Side-chain substitutions in a nanobody against a Thermococcus translation factor

The target is a translation factor from Thermococcus sp., possibly a single domain of it: MGLLRRIFGGKRGGLEPGRPTGQIEVLEQCEGGKNHLRVRVLDGLVYPGYRVSKKGRMPIRRLMMKGREVDFAVEGDIVDVILDGELDAKAGDTLKVYIV

The starting nanobody, numbered sequentially along its chain, is: QVQLQESGGGLEQPGGSLRLSCATSGVIISGSPIGWYRQAPGKQRELVATFLGRSIIDYADFVEGRFTISRDNAKNTVYLQMNGLRPEDTAVYYCHALVRGRGSPDATDYWGQGTQVTVSS

Co-folded model of the target and the binder:
Amino acid sequence: MGLLRRIFGGKRGGLEPGRPTGQIEVLEQCEGGKNHLRVRVLDGLVYPGYRVSKKGRMPIRRLMMKGREVDFAVEGDIVDVILDGELDAKAGDTLKVYIV
Amino acid sequence: QVQLQESGGGLEQPGGSLRLSCATSGVIISGSPIGWYRQAPGKQRELVATFLGRSIIDYADFVEGRFTISRDNAKNTVYLQMNGLRPEDTAVYYCHALVRGRGSPDATDYWGQGTQVTVSS
Repeated sequence: MGLLRRIFGGKRGGLEPGRPTGQIEVLEQCEGGKNHLRVRVLDGLVYPGYRVSKKGRMPIRRLMMKGREVDFAVEGDIVDVILDGELDAKAGDTLKVYIV
Repeated sequence: QVQLQESGGGLEQPGGSLRLSCATSGVIISGSPIGWYRQAPGKQRELVATFLGRSIIDYADFVEGRFTISRDNAKNTVYLQMNGLRPEDTAVYYCHALVRGRGSPDATDYWGQGTQVTVSS
């Protein structure tokens, strides 16, 4: 992973806790236990290990694009977000993404 | 092919101002994380300010409101307006973009050649 991931994922950048790194729109909640959302990134940056916020902050385990795992997602991307647990979301929901 | 070219550095006095420019080609700057890092002699390269997307910006703590990142998508150019310059801001300033290749899960860091900013003591 490049320098940007180390800055946001494990090293201090300047981004304070509680500020989002990204914003996503839920396109659908896929079948299989509410841990898989198909989303469109509306703004910012999304990485595995970042957290999706709706009720609490749920870690992202993996990002998938067209059946392949991807390292990150940015504005305009449509990706499958595989979460570390269940998150109850509906098509049309707008959710924020945080480092922590 | 991605290319980033910085300009606008120079010598300033404390409290002065400079505006850095990063001309880009081969990258859609509205869709990629892009911004500014700096490196002083003997120190690690560190974030100054970067767009993470369309409207989300990350500024390093030391900026303290003195610098503003902006861009002109039509000109494929990213700017860093630097006000209230201090001797501690002396460094080479680099433009950086994080770009994912078409159809690739991997991202590549691209760096410009850098532009020197020197603030006299």

All structures and binding effects described here are computed estimates, and none has been tested by experiment.

The first mutant, with arginine in place of Leu52 and phenylalanine in place of Tyr59, loses predicted affinity relative to the starting design, which remains the template. Leu52, in the binder's CDR2 loop, rests against target Phe8, Thr21, Gly44 and Leu45, whereas Tyr59 only grazes target Gly14 and Leu15. The mutant cannot be placed reliably on the target. A charged side chain plausibly suits the largely nonpolar site of Leu52 poorly, although the two substitutions are not separated.

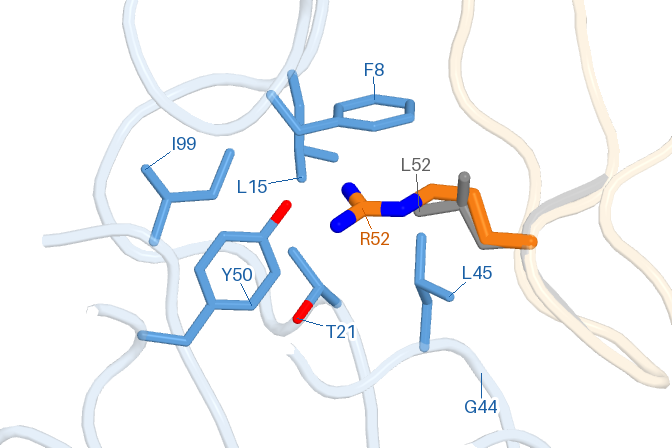
Arginine in place of Leu52, overlaid on the template's pose near target Phe8, Thr21 and Leu45, with the old side chain gray, the new one orange and target residues blue. Only one of the repeated predictions is pictured each time, with dashes for its possible hydrogen bonds; only those that persist from model to model count as bonds in the text.

With serine in place of Arg54 and glutamate in place of Asp109, modeled binding strength is higher than the template's. Serine gives up arginine's salt bridge to target Glu75 but forms a hydrogen bond to it, and keeps the backbone bonds to target Asp43 and Glu75. In CDR3, Asp109 scarcely reaches target Gly2 and Leu3, while glutamate, one methylene longer, lies against target Leu4. Either change may supply the gain, and both pass into the new template.

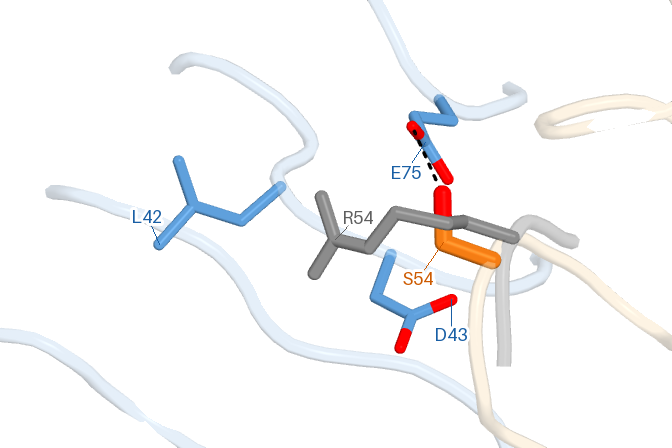
Serine in place of Arg54, with target Leu42, Asp43 and Glu75.

Given leucine in place of Gly53 and valine in place of Pro105, the mutant is expected to fall far short of the template. Gly53 lightly touches target Asp43, Gly44 and Glu75, and Pro105 leans on target Arg68. No dependable complex emerges to show the new contacts. Glycine allows close approach and unusual backbone angles, so leucine may crowd or distort CDR2, though losing the proline could also matter.

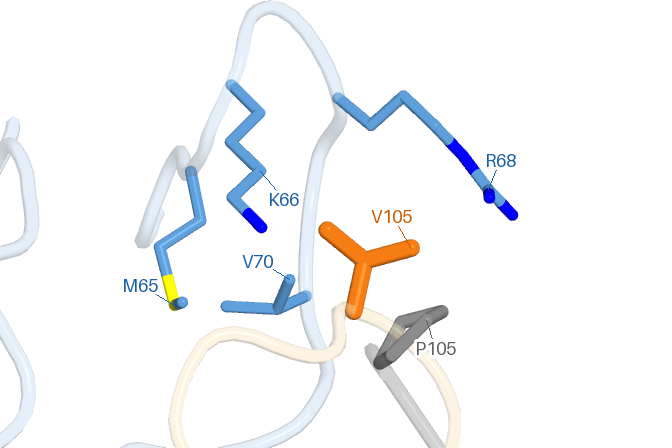
Valine in place of Pro105, with target Met65, Lys66, Arg68 and Val70.

The predicted affinity conferred by threonine in place of Leu52 and tyrosine in place of Ser55 trails the template's by a wide margin. Leu52 covers target Thr21, Gly44 and Leu45, and Ser55 bonds to target Asp43 through both backbone and hydroxyl. The mutant's placement is uncertain, but threonine offers less nonpolar surface, and tyrosine probably carries its hydroxyl too far out to stand in for serine.

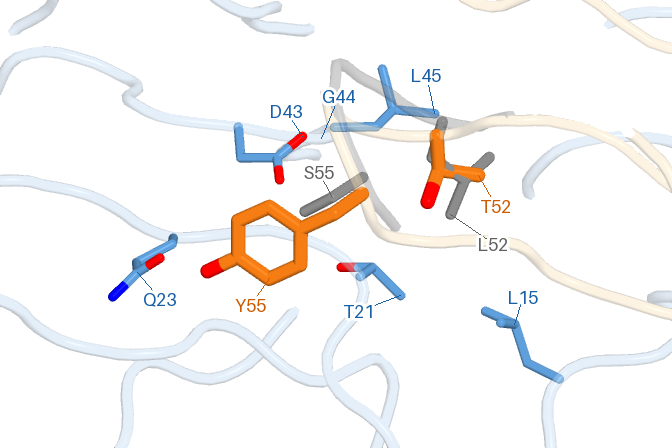
Threonine in place of Leu52 and tyrosine in place of Ser55, overlaid on the template's pose near target Thr21, Asp43 and Leu45.

In the calculations, threonine in place of Ser55 and valine in place of Pro105 leave binding about unchanged, and the template stands. Threonine preserves serine's hydrogen bonding to target Asp43. Valine extends proline's contact with target Arg68 to Met65, Lys66 and Val70, but binder Tyr37 and Leu98 lose their respective contacts with target Ile7 and Leu4, perhaps canceling any benefit. Since valine is tolerated here, Leu53 is the likelier cause of the loss in the third mutant.

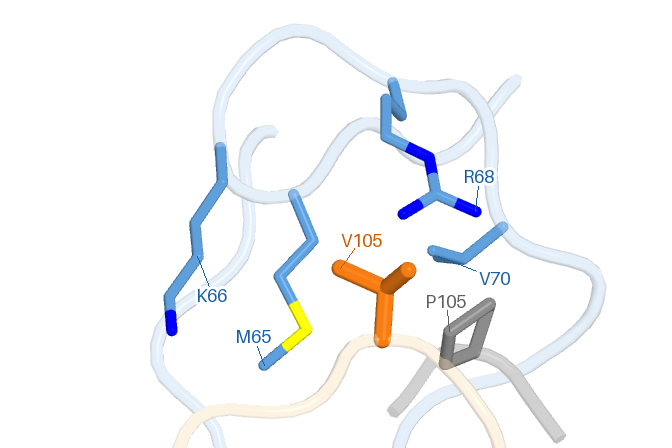
Valine in place of Pro105, beside target Met65, Lys66, Arg68 and Val70.

With glutamine in place of Ile56 and glutamate in place of Pro105, predicted binding deteriorates sharply. Ile56 lies across target Thr21, Gly22 and Asp43, and Pro105 meets target Arg68. Exchanging compact nonpolar residues for flexible polar ones may loosen both patches, but the mutant has no trustworthy bound structure from which to judge.

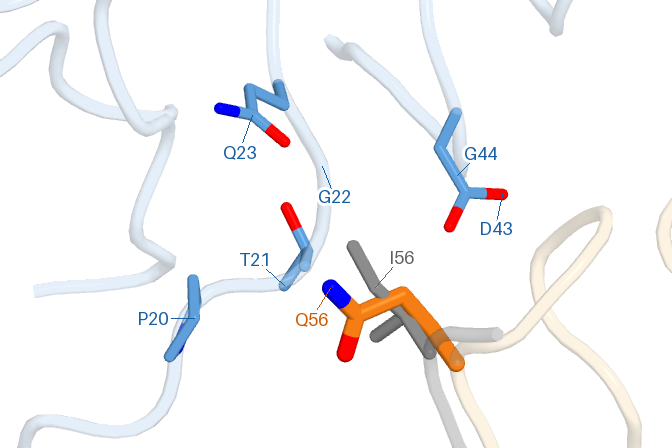
Glutamine in place of Ile56, with target Thr21, Gly22 and Asp43.

Tyrosine in place of Arg100 and methionine in place of Glu109 amount to a large loss in predicted affinity. Arg100 contacts target Met65 and Phe72, bonds to the Phe72 backbone and forms a salt bridge with target Asp77, while Glu109 sits against target Leu4. The new contacts are unresolved. Neutral tyrosine cannot reproduce the salt bridge, which is a plausible cost, although methionine may contribute.

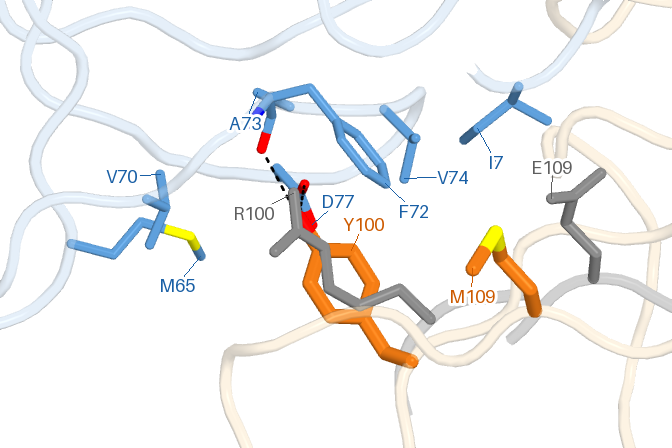
Tyrosine in place of Arg100 and methionine in place of Glu109, with target Ile7, Met65, Phe72 and Asp77.

For threonine in place of Ser55 and proline in place of Ala107, modeled binding strength seems level with the template's, and neither is kept. Threonine again bonds to target Asp43 as serine does, and proline takes over alanine's contact with target Phe72. These small replacements apparently do the same work as the originals.

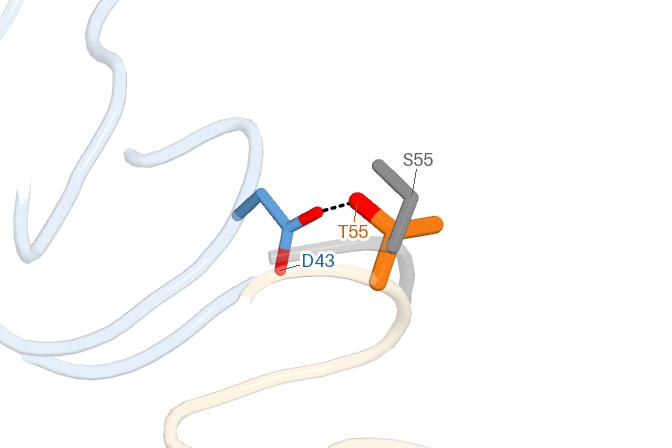
Threonine in place of Ser55, with target Asp43.

Given glutamine in place of Leu52 and phenylalanine in place of Leu98, binding is expected to fall well below the template's. Leu52 meets target Thr21, Gly44 and Leu45, and Leu98 nestles among target Leu4, Phe8 and Phe72. The mutant finds no convincing orientation. Glutamine may be too polar for the first site, or phenylalanine too bulky for the second.

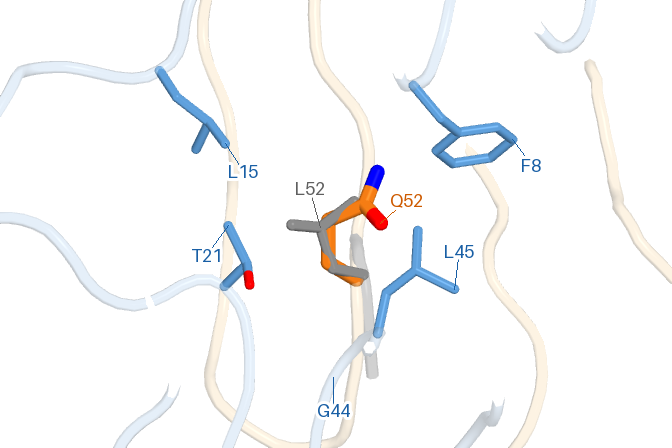
Glutamine in place of Leu52, overlaid on the template's pose near target Phe8, Thr21, Gly44 and Leu45.

The computed affinity with threonine in place of Gly53 and histidine in place of Ala107 lags far behind the template's. Gly53 skims target Asp43, Gly44 and Glu75, and Ala107 abuts target Phe72. Both substitutions add bulk, so crowding is a reasonable inference, though no reliable complex confirms it. It would fit the earlier loss with leucine at position 53.

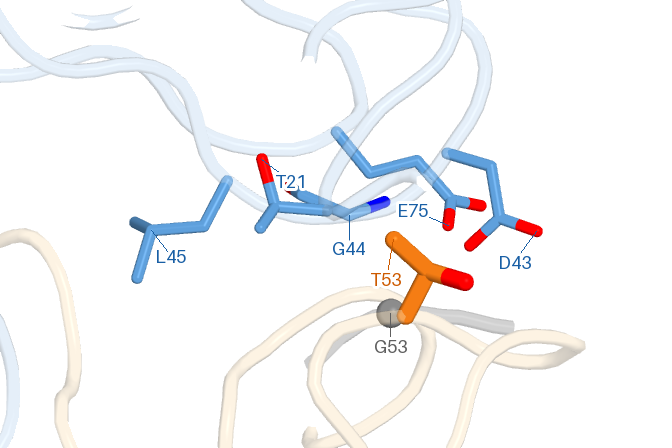
Threonine in place of Gly53, overlaid on the template's pose near target Asp43, Gly44 and Glu75.

Glycine in place of Asp58 is predicted to strengthen binding greatly, and this mutant becomes the template. Aspartate contacts target Gly14 and Leu15 and bonds to the Leu15 backbone, whereas glycine hardly touches Leu15. Elsewhere, however, binder Leu47 and Leu52 now meet target Leu15, and binder Arg45 gains a backbone hydrogen bond to target Arg6, although Ser55 loses its side-chain bond to target Asp43. Removing the carboxylate seems to let a hydrophobic target residue settle against the binder's leucines, outweighing the lost bonds.

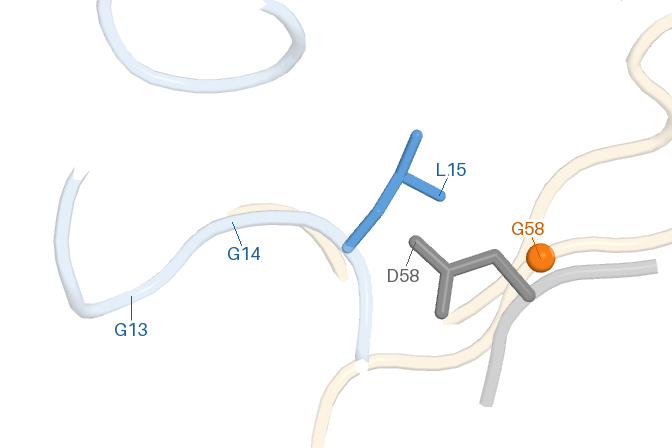
Glycine in place of Asp58, with target Gly13, Gly14 and Leu15.

With threonine in place of Ile28 and aspartate in place of Gly58, modeled binding deteriorates markedly. Neither residue at position 28 makes a steady contact. Aspartate recovers its bond to the target Leu15 backbone, and Ser55 its bond to target Asp43, but binder Leu47 parts from target Ile7 and Leu15, and Arg45 from target Arg6. This near reversal of the previous step points to the aspartate, though an indirect effect of Thr28 is possible.

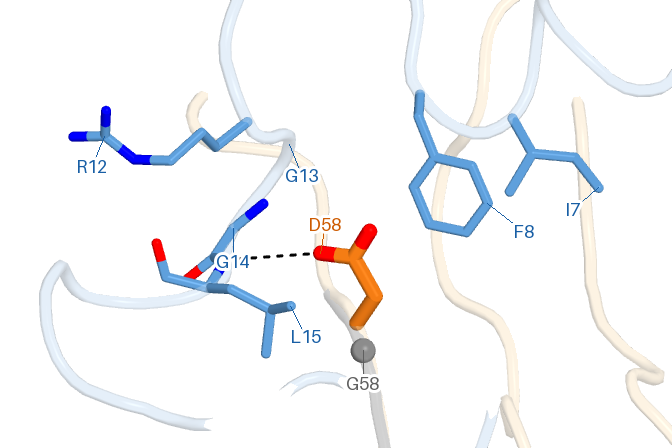
Aspartate in place of Gly58, with target Ile7, Phe8, Gly14 and Leu15.

Isoleucine in place of Arg100 and phenylalanine in place of Glu109 bring a large loss in predicted affinity. Isoleucine touches target Phe72 and Val74 but forfeits arginine's bond to the Phe72 backbone and its salt bridge with target Asp77. Phenylalanine meets target Leu3 instead of Leu4. The binder shifts, its Leu47 trading target Ile7 for Phe8, and its Pro33 and Arg45 releasing target Val74 and Arg6. The new nonpolar contacts apparently cannot replace the polar ones that help orient it.

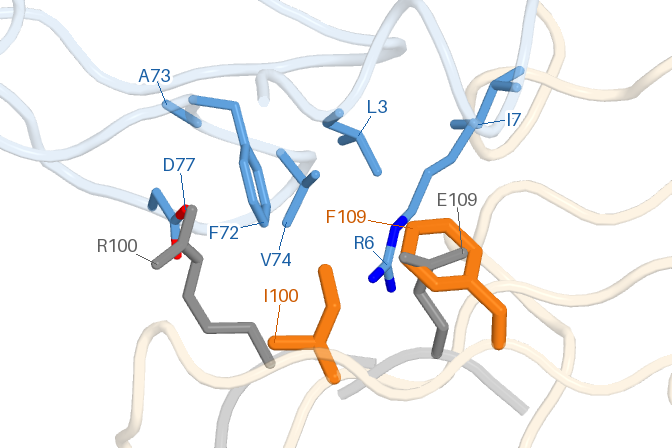
Isoleucine in place of Arg100 and phenylalanine in place of Glu109, with target Leu3, Phe72, Val74 and Asp77.

For methionine in place of Leu52 and leucine in place of Glu109, computed binding strength is much lower than the template's. Methionine retains the same target partners: Phe8, Leu15, Thr21, Gly44 and Leu45. Residue 109 moves from target Leu4 to Leu3 and Ile7, while binder Leu47, Gly103 and Pro105 lose their respective contacts with target Ile7, Lys66 and Met65. A hydrophobic residue at 109 may draw CDR3 out of position, but a poorer fit by methionine cannot be excluded.

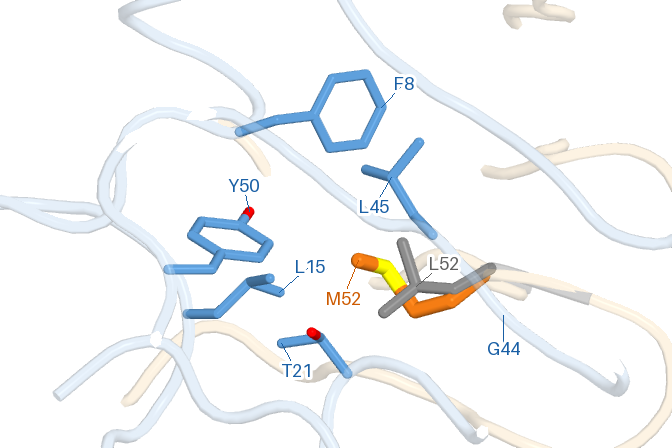
Methionine in place of Leu52, with target Phe8, Leu15, Thr21 and Leu45.

Given threonine in place of Ile57 and valine in place of Pro105, the mutant is expected to surpass the template, and both substitutions are carried forward. Valine adds target Lys66 to proline's contacts with Met65 and Arg68. Residue 57 has no steady contact before or after, but neighboring Ile56 gains a backbone hydrogen bond to target Asp43. Because valine brings no net gain in its earlier pairings, the improvement may depend on Thr57 or on the altered template.

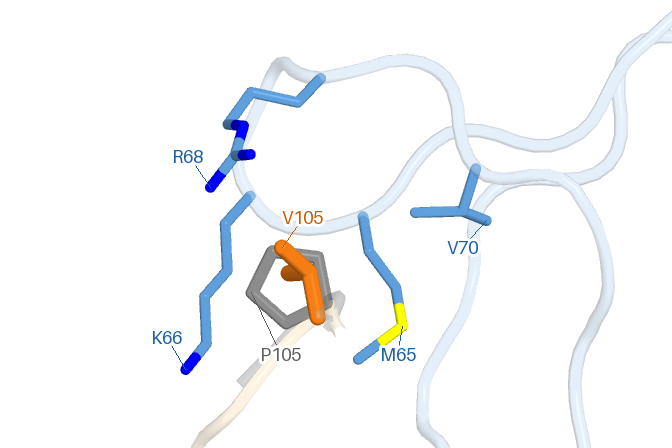
Valine in place of Pro105, near target Met65, Lys66, Arg68 and Val70.

The predicted affinity conferred by tyrosine in place of Leu52 falls far below the template's. The ring keeps leucine's contacts with target Phe8, Thr21, Gly44 and Leu45 but loses Leu15. Binder Gln44 and Arg45 also release target Arg6, and Leu47 leaves target Ile7. New hydrogen bonds from binder Asp61 to target Gly14 and Glu16, and packing of Arg100 against target Phe72, do not compensate. This single substitution suggests that the site selects for leucine's shape as well as its nonpolar character.

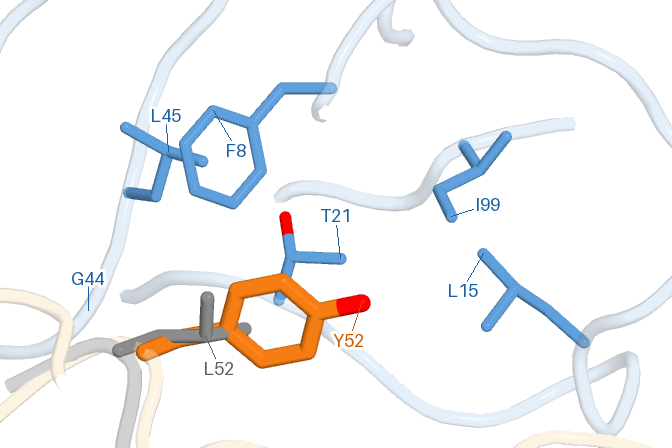
Tyrosine in place of Leu52, with target Phe8, Leu15, Thr21 and Leu45.

Threonine in place of Ser55 and histidine in place of Tyr59 are predicted to leave binding essentially unchanged, so the template is retained. Both preserve the existing backbone bonds and add side-chain hydrogen bonds, threonine to target Asp43 and histidine to target Glu16. Such bonds may do little more than replace those the same groups would make with water.

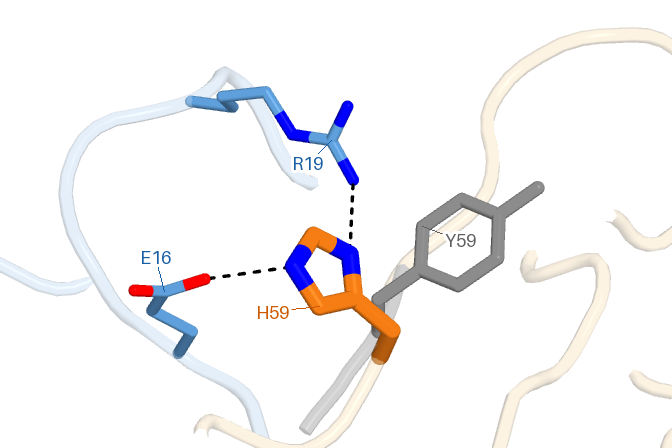
Histidine in place of Tyr59, with target Glu16 and Arg19.

The best design overall carries Ser54, Thr57, Gly58, Val105 and Glu109. Its interface is modeled with confidence, and it is predicted to bind far better than the starting nanobody.

Its sequence is: QVQLQESGGGLEQPGGSLRLSCATSGVIISGSPIGWYRQAPGKQRELVATFLGSSITGYADFVEGRFTISRDNAKNTVYLQMNGLRPEDTAVYYCHALVRGRGSVDATEYWGQGTQVTVSS

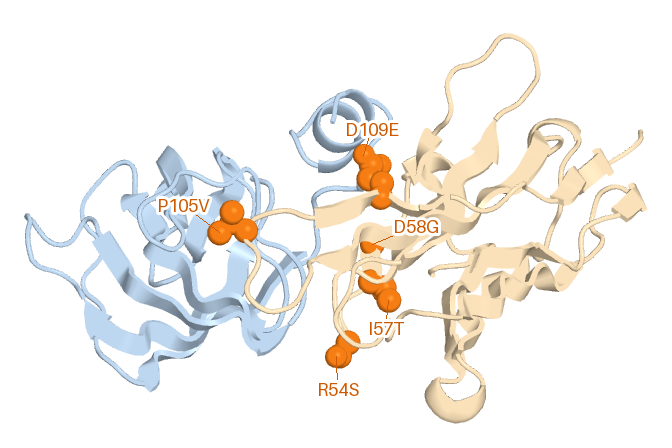
The whole final complex, with the target pale blue, the binder pale orange and the side chains that differ from the start as orange spheres.

The predictions favor a binder that gathers the target's hydrophobic residues against aliphatic side chains. Leu52 serves target Phe8, Leu15 and Leu45, Leu47 serves target Ile7 and Leu15, and Leu98 serves target Leu4 and Phe72. Glycine at 58, the only gain traced to a single substitution, appears to make room for this packing. Near target Asp43 and Glu75, the favored CDR2 has glycine at 53, serine at 54, serine or threonine at 55 and isoleucine at 56, with much of the hydrogen bonding supplied by its backbone. In CDR3, the models favor arginine at 100 opposite target Asp77, compact residues at 105 and 107, and glutamate at 109 beside target Leu4.

The predictions argue most directly against aspartate at 58 and tyrosine at 52. On the weaker evidence of paired substitutions, they also disfavor the other replacements tried for Leu52, large side chains at 53, 55 or 107, an aromatic ring at 98, long polar residues at 56 or 105, loss of the charge at 100, and hydrophobic residues at 109. Extra hydrogen bonds bring little predicted benefit on this target, particularly when hydrophobic packing is lost along the way.